# A nanobody against a streptococcal DUF5067 protein

The starting design is a nanobody that rests mainly on surface loops of its target, a DUF5067 domain-containing protein from Streptococcus. All structures here are computed, and every verdict on binding comes from scoring those models, not from experiment.

Target: MKKMLLGGVLFISATTLVACSKSSDEETTTTSIEIIKESSSSKEETSHNLSFDESYTFTEADMHVTGYESTGLKMTIQKPVIDENIDLKEGYPEEEYSKFEGKKALVVTTIVENTSSDYIDLGGWTVLDSEGKTLDYTFTNVSTQPVDGLTSGQKATIVDVYLLSDDNPVTVSYENATWK

Starting nanobody: QVQLVESGGGLVQAGGSLRLSCAVSGRTDRVNAVGWFRQAPGKEREFVATIEWIDGDTLYADSVKGRFTISRDTAKNMVFLQMNSLKIEDTALYYCAVLPRGLVPPPVNELAYVYWGQGTQVTVSS

Here is the predicted structure of the unmutated complex.
């Protein structure tokens, strides 16, 4: 069972809409999520932008925005690396080989820790190329076995391989946090 | 968590047919693909077939192509393996397994599959 219930989150609210801001703008709440520039803190940020190798720990405020029960999940996404020594075709029948043509192996290493007292489900990462397209991922000899959640205090290092068609930088997102 | 229960195994003569079923329950919103694997006595577990949950695309091991058909019923959360023209070499314990993450193409490596049933025995006699 998934613990998103409080996730109903909420926001009743209230509501409001958010239009383009004025120079000293303030907006009433809206059902859509937008970044609001205010002179003082009135709500938690709706999204978080990080550099690779920085750690972020999700909060209850994040749960109210996203609906996911990830409070206390600490995540560090390392700078992705193209590894030309990985054989993307290993283990696949030849009829699948064309799906790997023109693709490079992009290795994404994530360190996760559950700092809370509750079990935390892990969802999926979103990796976007420089044009905003979602990368597909696959399982290779360097991939770790999938981890679908963490018990209290548990840490894991997760290695995933994505299929990248160019050499341009990617962004990696999890829930409302993005690393670049 | 996802739970898997296989059924439909049994004893069958060579050349015969069996249909295996895999009932998937629990967190079915996390099911990306379902695969069948098998383990013959004294051998390592091997890939048989996999099906993508949303798109229905399939992949088969060379040893079963043309004889086995994997299918799914997303409304009932069921996966099936129709096995025709059975050979003595198909004798094995058959497992269904769930891939909970969106991989393209679905991997044939069993280590990518997270949830497993207990297996159903298929025995092919001469």
């Amino acid at each position: 069972m998934k613990k998103m219930l409080l996730g109903g989150v909420l926001f009743i609210s209230a509501t409001t809409l958010v239009a383009c801001s004025k120079s000293s703008d303030e907006e009433t709440t809206t059902t859509s999520i937008e970044i609001i520039k205010e002179s003082s803190s009135s709500k938690e940020e709706t999204s978080h932008n990080l550099s690779f190798d920085e750690s972020y720990t999700f909060t209850e405020a994040d749960m109210h925005v996203t609906g996911y029960e990830s409070t206390g999940l600490k995540m560090t996404i390392q700078k992705p690396v193209i590894d030309e020594n990985i054989d993307l075709k290993e283990g696949y029948p030849e009829e699948e080989y064309s799906k790997f043509e023109g693709k490079k192996a992009l290795v994404v290493t994530t360190i996760v820790e559950n700092t809370s007292s509750d079990y935390i489900d892990l969802g999926g990462w979103t990796v976007l190329d420089s044009e905003g397209k979602t990368l597909d991922y696959t399982f290779t000899n360097v991939s770790t076995q999938p981890v679908d959640g963490l018990t209290s205090g548990q840490k894991a290092t997760i290695v995933d391989v994505y299929l990248l068609s160019d050499d341009n930088p990617v962004t990696v997102s999890y829930e409302n946090a993005t690393w670049k | 968590q996802v739970q898997l229960v296989e059924s439909g195994g049994g004893l069958v003569q060579a050349g015969g047919s069996l249909r295996l079923s895999c009932a998937v329950s629990g967190r079915t919103d996390r099911v990306n693909a379902v695969g069948w694997f098998r383990q013959a006595p004294g051998k390592e577990r091997e890939f048989v077939a996999t099906i993508e949950w949303i798109d229905g695309d399939t992949l088969y091991a060379d040893s079963v192509k043309g004889r086995f058909t994997i299918s799914r019923d997303t409304a009932k959360n069921m996966v099936f393996l129709q096995m025709n023209s059975l050979k003595i070499e198909d004798t094995a314990l058959y497992y269904c397994a769930v891939l909970p993450r969106g991989l393209v193409p679905p991997p044939v490596n069993e280590l990518a599959y997270v949830y497993w049933g207990q297996g159903t025995q298929v025995t092919v006699s001469s």

Residues are numbered sequentially along each chain, not by an antibody scheme. The binder's CDR3 loop makes most of the contacts, lying against target Tyr137, Phe139 and Pro146 and reaching to Tyr92, Lys99 and Phe100. Binder Arg27, Lys65 and Arg101 form salt bridges with target Asp121, Glu95 and Asp160, respectively. Each mutant makes one change to the current lead, the best design up to that point.

## CDR1

What does Arg27→His do to the binder?

Prediction: It is expected to hurt. Arg27 pairs with target Asp121, and the shorter, mostly neutral histidine probably cannot sustain that salt bridge. The mutant's pose is uncertain, so its contacts are unknown.

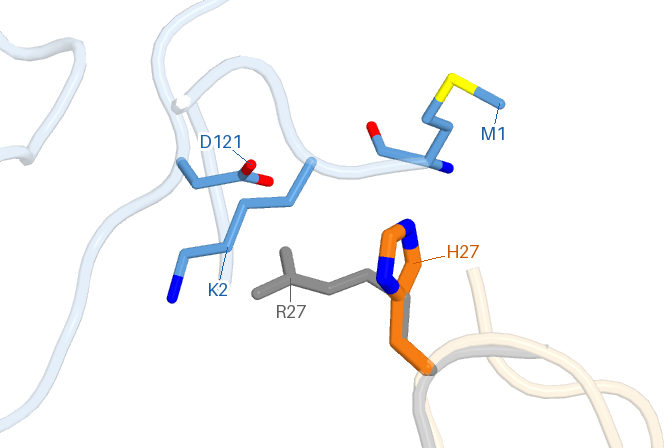
Arg27→His, overlaid on the lead's pose near target Met1, Lys2 and Asp121, with the old side chain gray, the new one orange and target residues blue. Throughout, dashed lines are the polar contacts of just the one model drawn; the discussion ignores those that don't recur across predictions.

How does Arg27→Gln compare?

Prediction: It scores below the current lead. Glutamine can hydrogen-bond but has no charge, and the model again finds no reliable placement. Both results suggest that target Asp121 favors a positive partner.

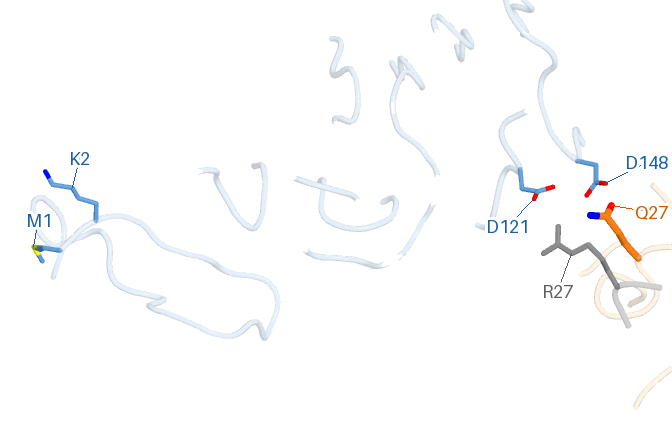
Arg27→Gln with target Met1, Lys2, Asp121 and Asp148.

What about Asp29→Leu?

Prediction: The modelled interaction gets weaker. Asp29 has no consistent contact with the target and the mutant has no dependable pose, so contacts do not explain the loss. The starting design remains the lead.

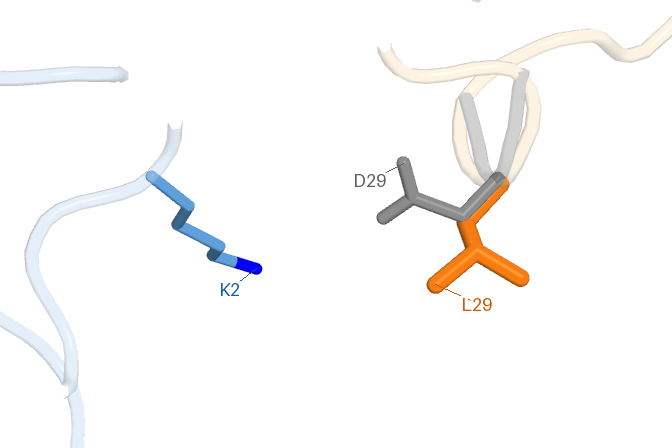
Asp29→Leu, overlaid on the lead's pose near target Lys2.

## CDR2

What happens with Leu59→Val?

Prediction: This change is expected to help, and it is carried forward. Like leucine, valine rests against target Pro93 and Glu96. Elsewhere, binder Arg30 gains a hydrogen bond to the backbone of target Asp148, and the backbone of binder Tyr113 gains one to target Gln145, while binder Pro107 leaves target Phe139. The smaller side chain may let the nanobody settle more comfortably.

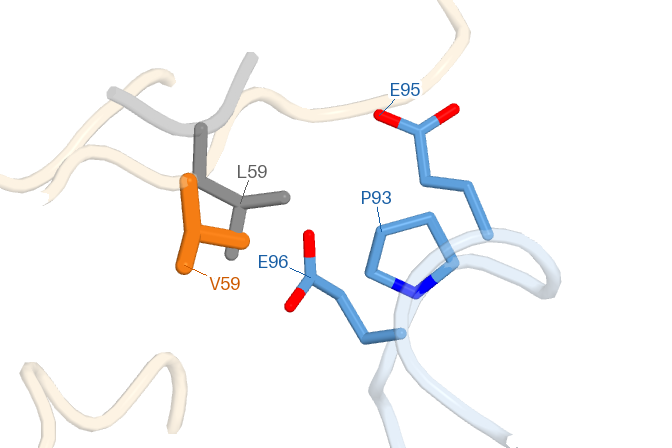
Leu59→Val with target Pro93, Glu95 and Glu96.

## CDR3 and the target's loops

How does Arg101→Leu fare?

Prediction: It scores far below the current lead, and its pose is unresolved. Arg101 lies against target Trp125 and forms a salt bridge with Asp160, on a strand. Leucine offers a nonpolar surface but neither the reach nor the charge, which probably accounts for the drop.

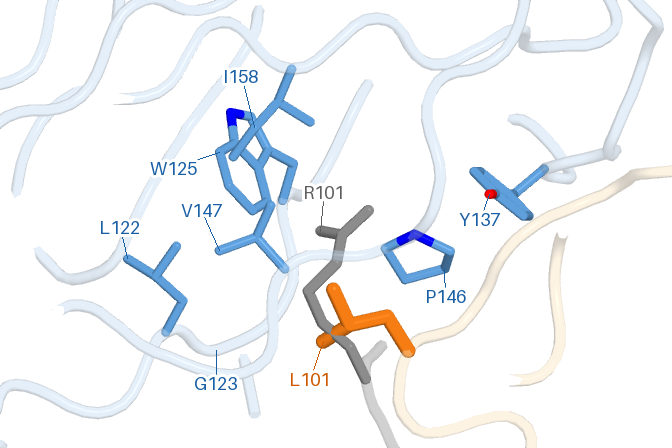
Arg101→Leu, overlaid on the lead's pose among target residues including Trp125, Tyr137 and Pro146.

And Asn109→Leu?

Prediction: The change is predicted to be very harmful. Asn109 touches target Phe139, an aromatic ring that might seem to suit leucine, yet no trustworthy pose emerges. The contacts give no reason, though asparagine may help shape the loop.

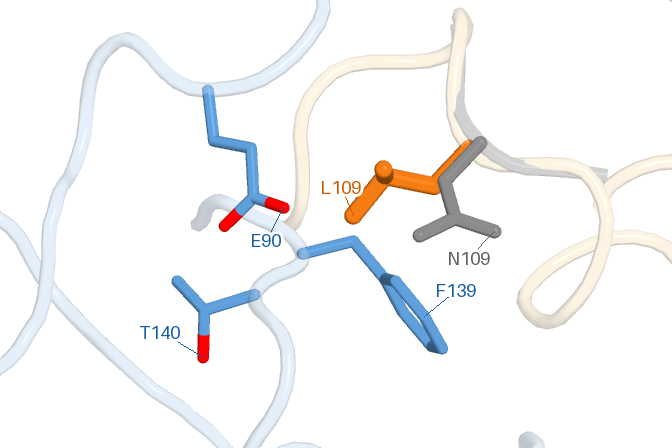
Asn109→Leu, overlaid on the lead's pose near target Glu90, Phe139 and Thr140.

What is the effect of Leu99→Arg?

Prediction: The modelled interaction weakens. Binder Leu99 sits against target Pro146, whereas arginine finds no lasting contact and the nanobody docks differently. A long, charged side chain seems a poor substitute at this nonpolar spot.

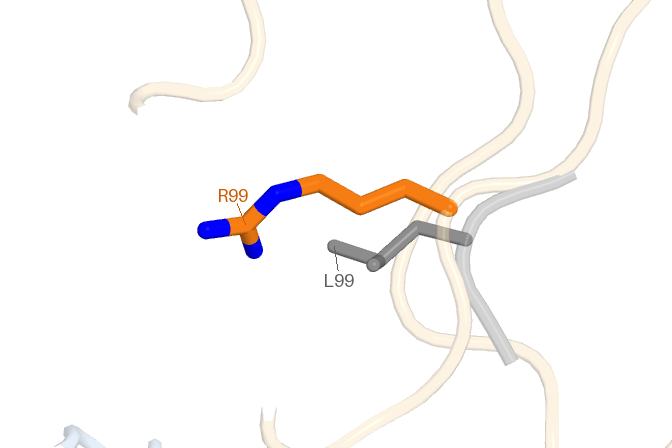
Leu99→Arg, with the earlier binder overlaid on the new pose and no target residue near enough to draw.

What follows from Pro100→Gly?

Prediction: It is expected to hurt. Binder Pro100 leans on target Asp148, and the glycine mutant cannot be placed with confidence. Losing the ring removes contact surface and loosens the backbone, either of which could matter.

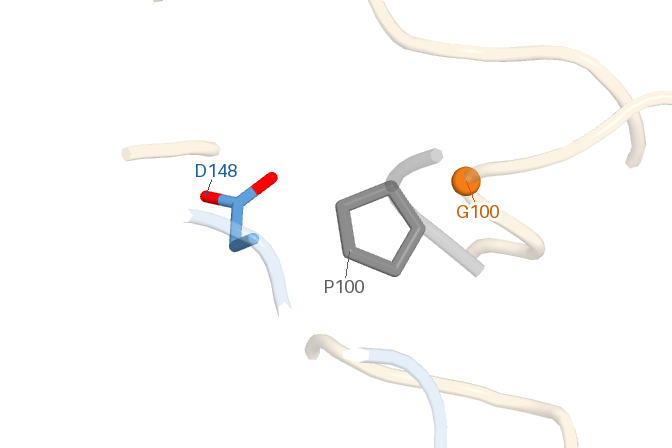
Pro100→Gly with target Asp148.

Where does Val114→Leu land?

Prediction: It scores far above the current lead and takes its place. Valine touches target Pro146; leucine keeps that contact and extends to Asp148. The pose shifts, moving binder Pro100 from target Asp148 to Pro146 and giving binder Arg101 a hydrogen bond to target Tyr137. A few contacts elsewhere lapse, but the extra reach appears to improve the overall fit.

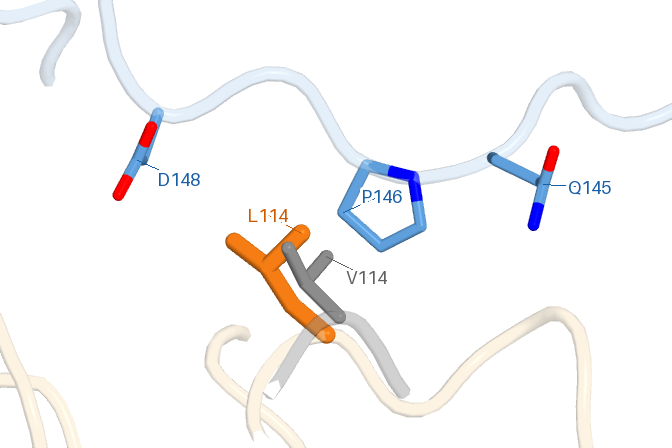
Val114→Leu with target Gln145, Pro146 and Asp148.

## CDR3 around target Tyr137, Phe139 and Gln145

What does Leu103→Arg do?

Prediction: The modelled interaction gets much weaker, with no reliable pose. Leu103 nestles against target Tyr137 and Thr138. Arginine would put a charge against a partly aromatic surface, which may be costly to shield from water.

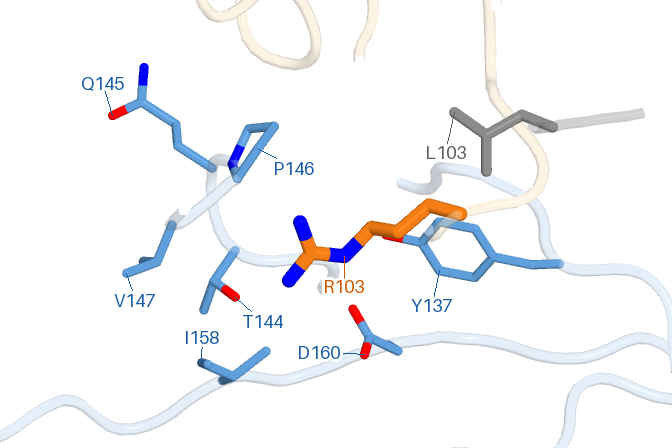
Leu103→Arg, overlaid on the lead's pose among target residues including Tyr137, Pro146 and Asp160.

How about Leu111→Asp?

Prediction: This is expected to hurt badly. Leucine touches target Phe139 and Gln145, while aspartate keeps only Phe139, and binder Pro107 loses its contact with that ring. Binder Arg101 picks up target Trp125 and Tyr162, which does not compensate. A negative charge beside the phenylalanine is the likely problem.

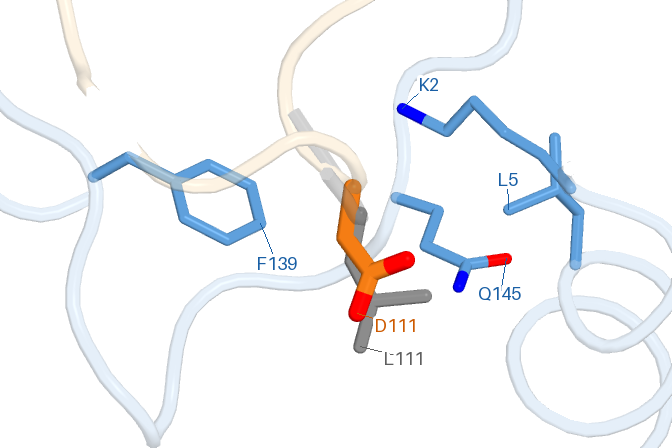
Leu111→Asp with target Lys2, Leu5, Phe139 and Gln145.

What comes of Gly102→Asp?

Prediction: It is predicted to be harmless but no improvement, so glycine stays. Gly102 only grazes target Tyr137, whereas Asp102 hydrogen-bonds to it through the binder's backbone. Target Pro146 gains binder Arg101 as a neighbor and loses Leu114, so the differences may cancel.

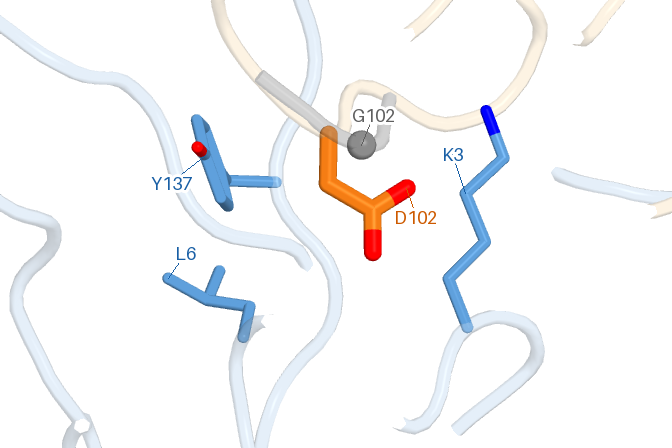
Gly102→Asp with target Lys3, Leu6 and Tyr137.

How does Leu103→Tyr score?

Prediction: The modelled interaction gets much stronger, making this mutant the current lead. Tyrosine keeps leucine's contacts with target Tyr137 and Thr138 and adds Phe139 and Pro146. A broad, uncharged ring plausibly suits these aromatic and proline surfaces better than leucine or arginine. Elsewhere, binder Gln1 gains a hydrogen bond to target Tyr119, binder Arg101 loses its bond to target Tyr137, and binder Leu114 replaces Leu111 against target Gln145.

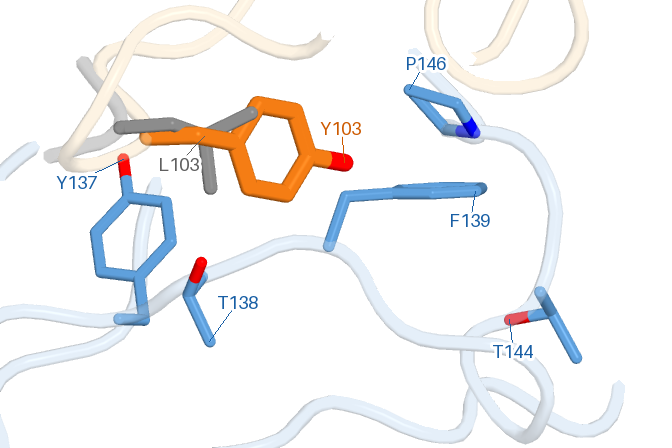
Leu103→Tyr with target Tyr137, Thr138, Phe139, Thr144 and Pro146.

What does Gly102→Phe do in this setting?

Prediction: It scores about level with the current lead and is not kept. The backbone of Gly102 now hydrogen-bonds to target Tyr137, and phenylalanine preserves that bond without adding a contact through its ring.

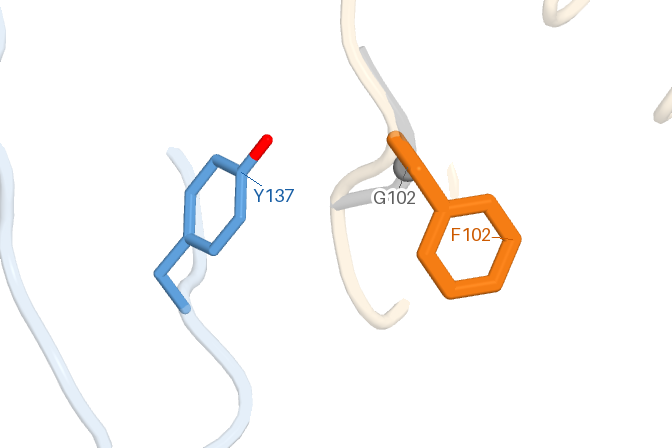
Gly102→Phe with target Tyr137.

And Leu111→Ile?

Prediction: Little difference is expected, and leucine stays. Isoleucine holds on to target Phe139 and also touches Gln145, hydrogen-bonding to it through the binder's backbone. These extra contacts bring no clear computed gain.

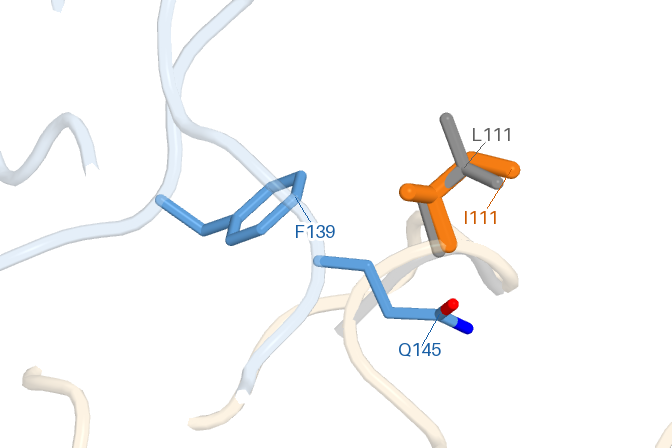
Leu111→Ile with target Phe139 and Gln145.

What happens with Leu111→Phe?

Prediction: The modelled interaction is essentially unchanged, so the lead stands. Phenylalanine meets target Phe139 just as leucine does. Taken with isoleucine and aspartate, this suggests that being nonpolar matters more here than exact shape.

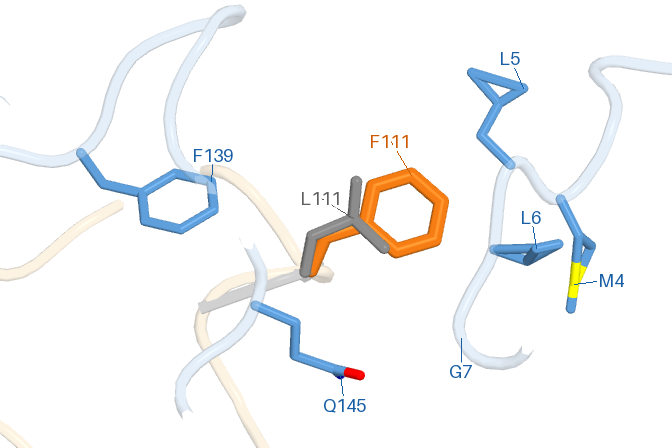
Leu111→Phe with nearby target residues including Phe139 and Gln145.

How does Gly102→Ala turn out?

Prediction: It is predicted to be neutral and is not adopted. The backbone hydrogen bond to target Tyr137 persists. Since acidic, aromatic and small replacements all score like glycine, the side chain here seems to matter little.

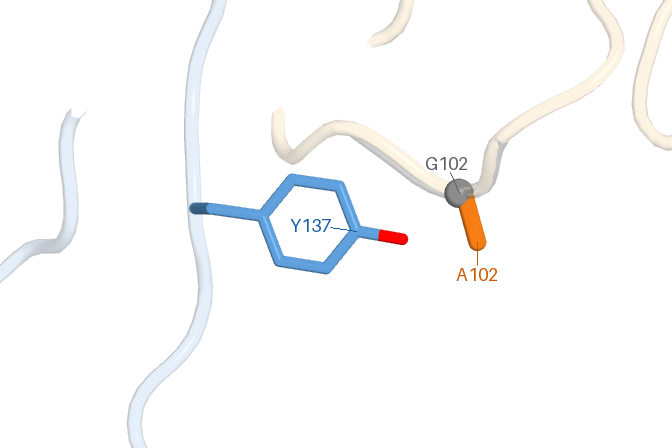
Gly102→Ala with target Tyr137.

What is the outcome of Tyr113→Asp?

Prediction: It scores far below the current lead. The backbone of binder Tyr113 hydrogen-bonds to target Gln145, whereas aspartate only brushes that residue and the nanobody adopts another pose. Because the lost bond belongs to the backbone, the ring may act indirectly by supporting CDR3.

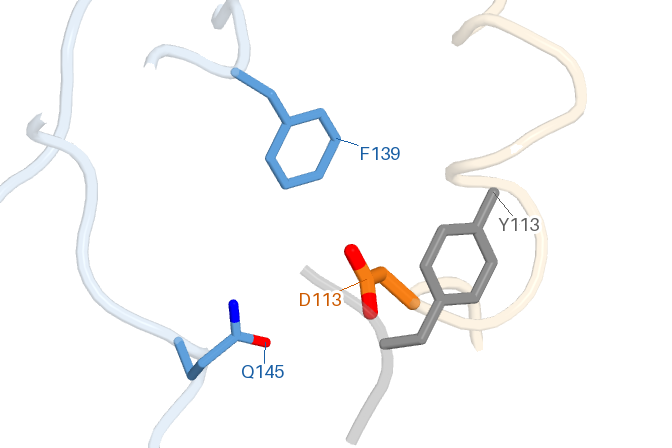
Tyr113→Asp with target Phe139 and Gln145.

## What the target favors

The best design overall combines Leu59→Val, Val114→Leu and Leu103→Tyr. It scores far above the starting nanobody, and its interface is modelled with confidence.

Final nanobody: QVQLVESGGGLVQAGGSLRLSCAVSGRTDRVNAVGWFRQAPGKEREFVATIEWIDGDTVYADSVKGRFTISRDTAKNMVFLQMNSLKIEDTALYYCAVLPRGYVPPPVNELAYLYWGQGTQVTVSS

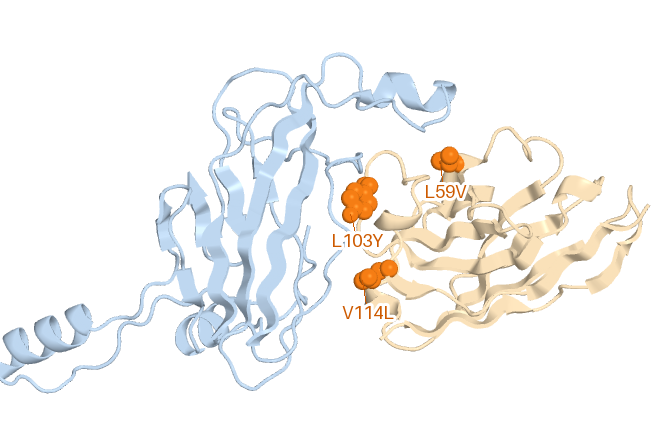
The final complex, with the target pale blue, the binder pale orange and side chains that differ from the start as orange spheres.

The predictions favor a CDR3 that covers the target's Tyr137, Phe139 and Pro146 region with uncharged side chains. On the binder, that means a broad ring such as tyrosine at 103, leucine over valine at 114, and leucine, isoleucine or phenylalanine at 111. In CDR2, valine is preferred to leucine at 59, beside target Pro93.

The target's acidic residues appear to want positive partners, especially binder Arg101 for Asp160 and binder Arg27 for Asp121. Binder Asp29, Leu99, Pro100, Asn109 and Tyr113 also look worth keeping, though each was tested with only one replacement. Position 102 contributes through its backbone and tolerates varied side chains.

The models argue against removing the charge from Arg27 or Arg101, and against putting arginine at 99 or 103 or aspartate at 111 or 113. Nor is added hydrophobicity a general recipe, since leucine at 29 or 109 is predicted to weaken binding.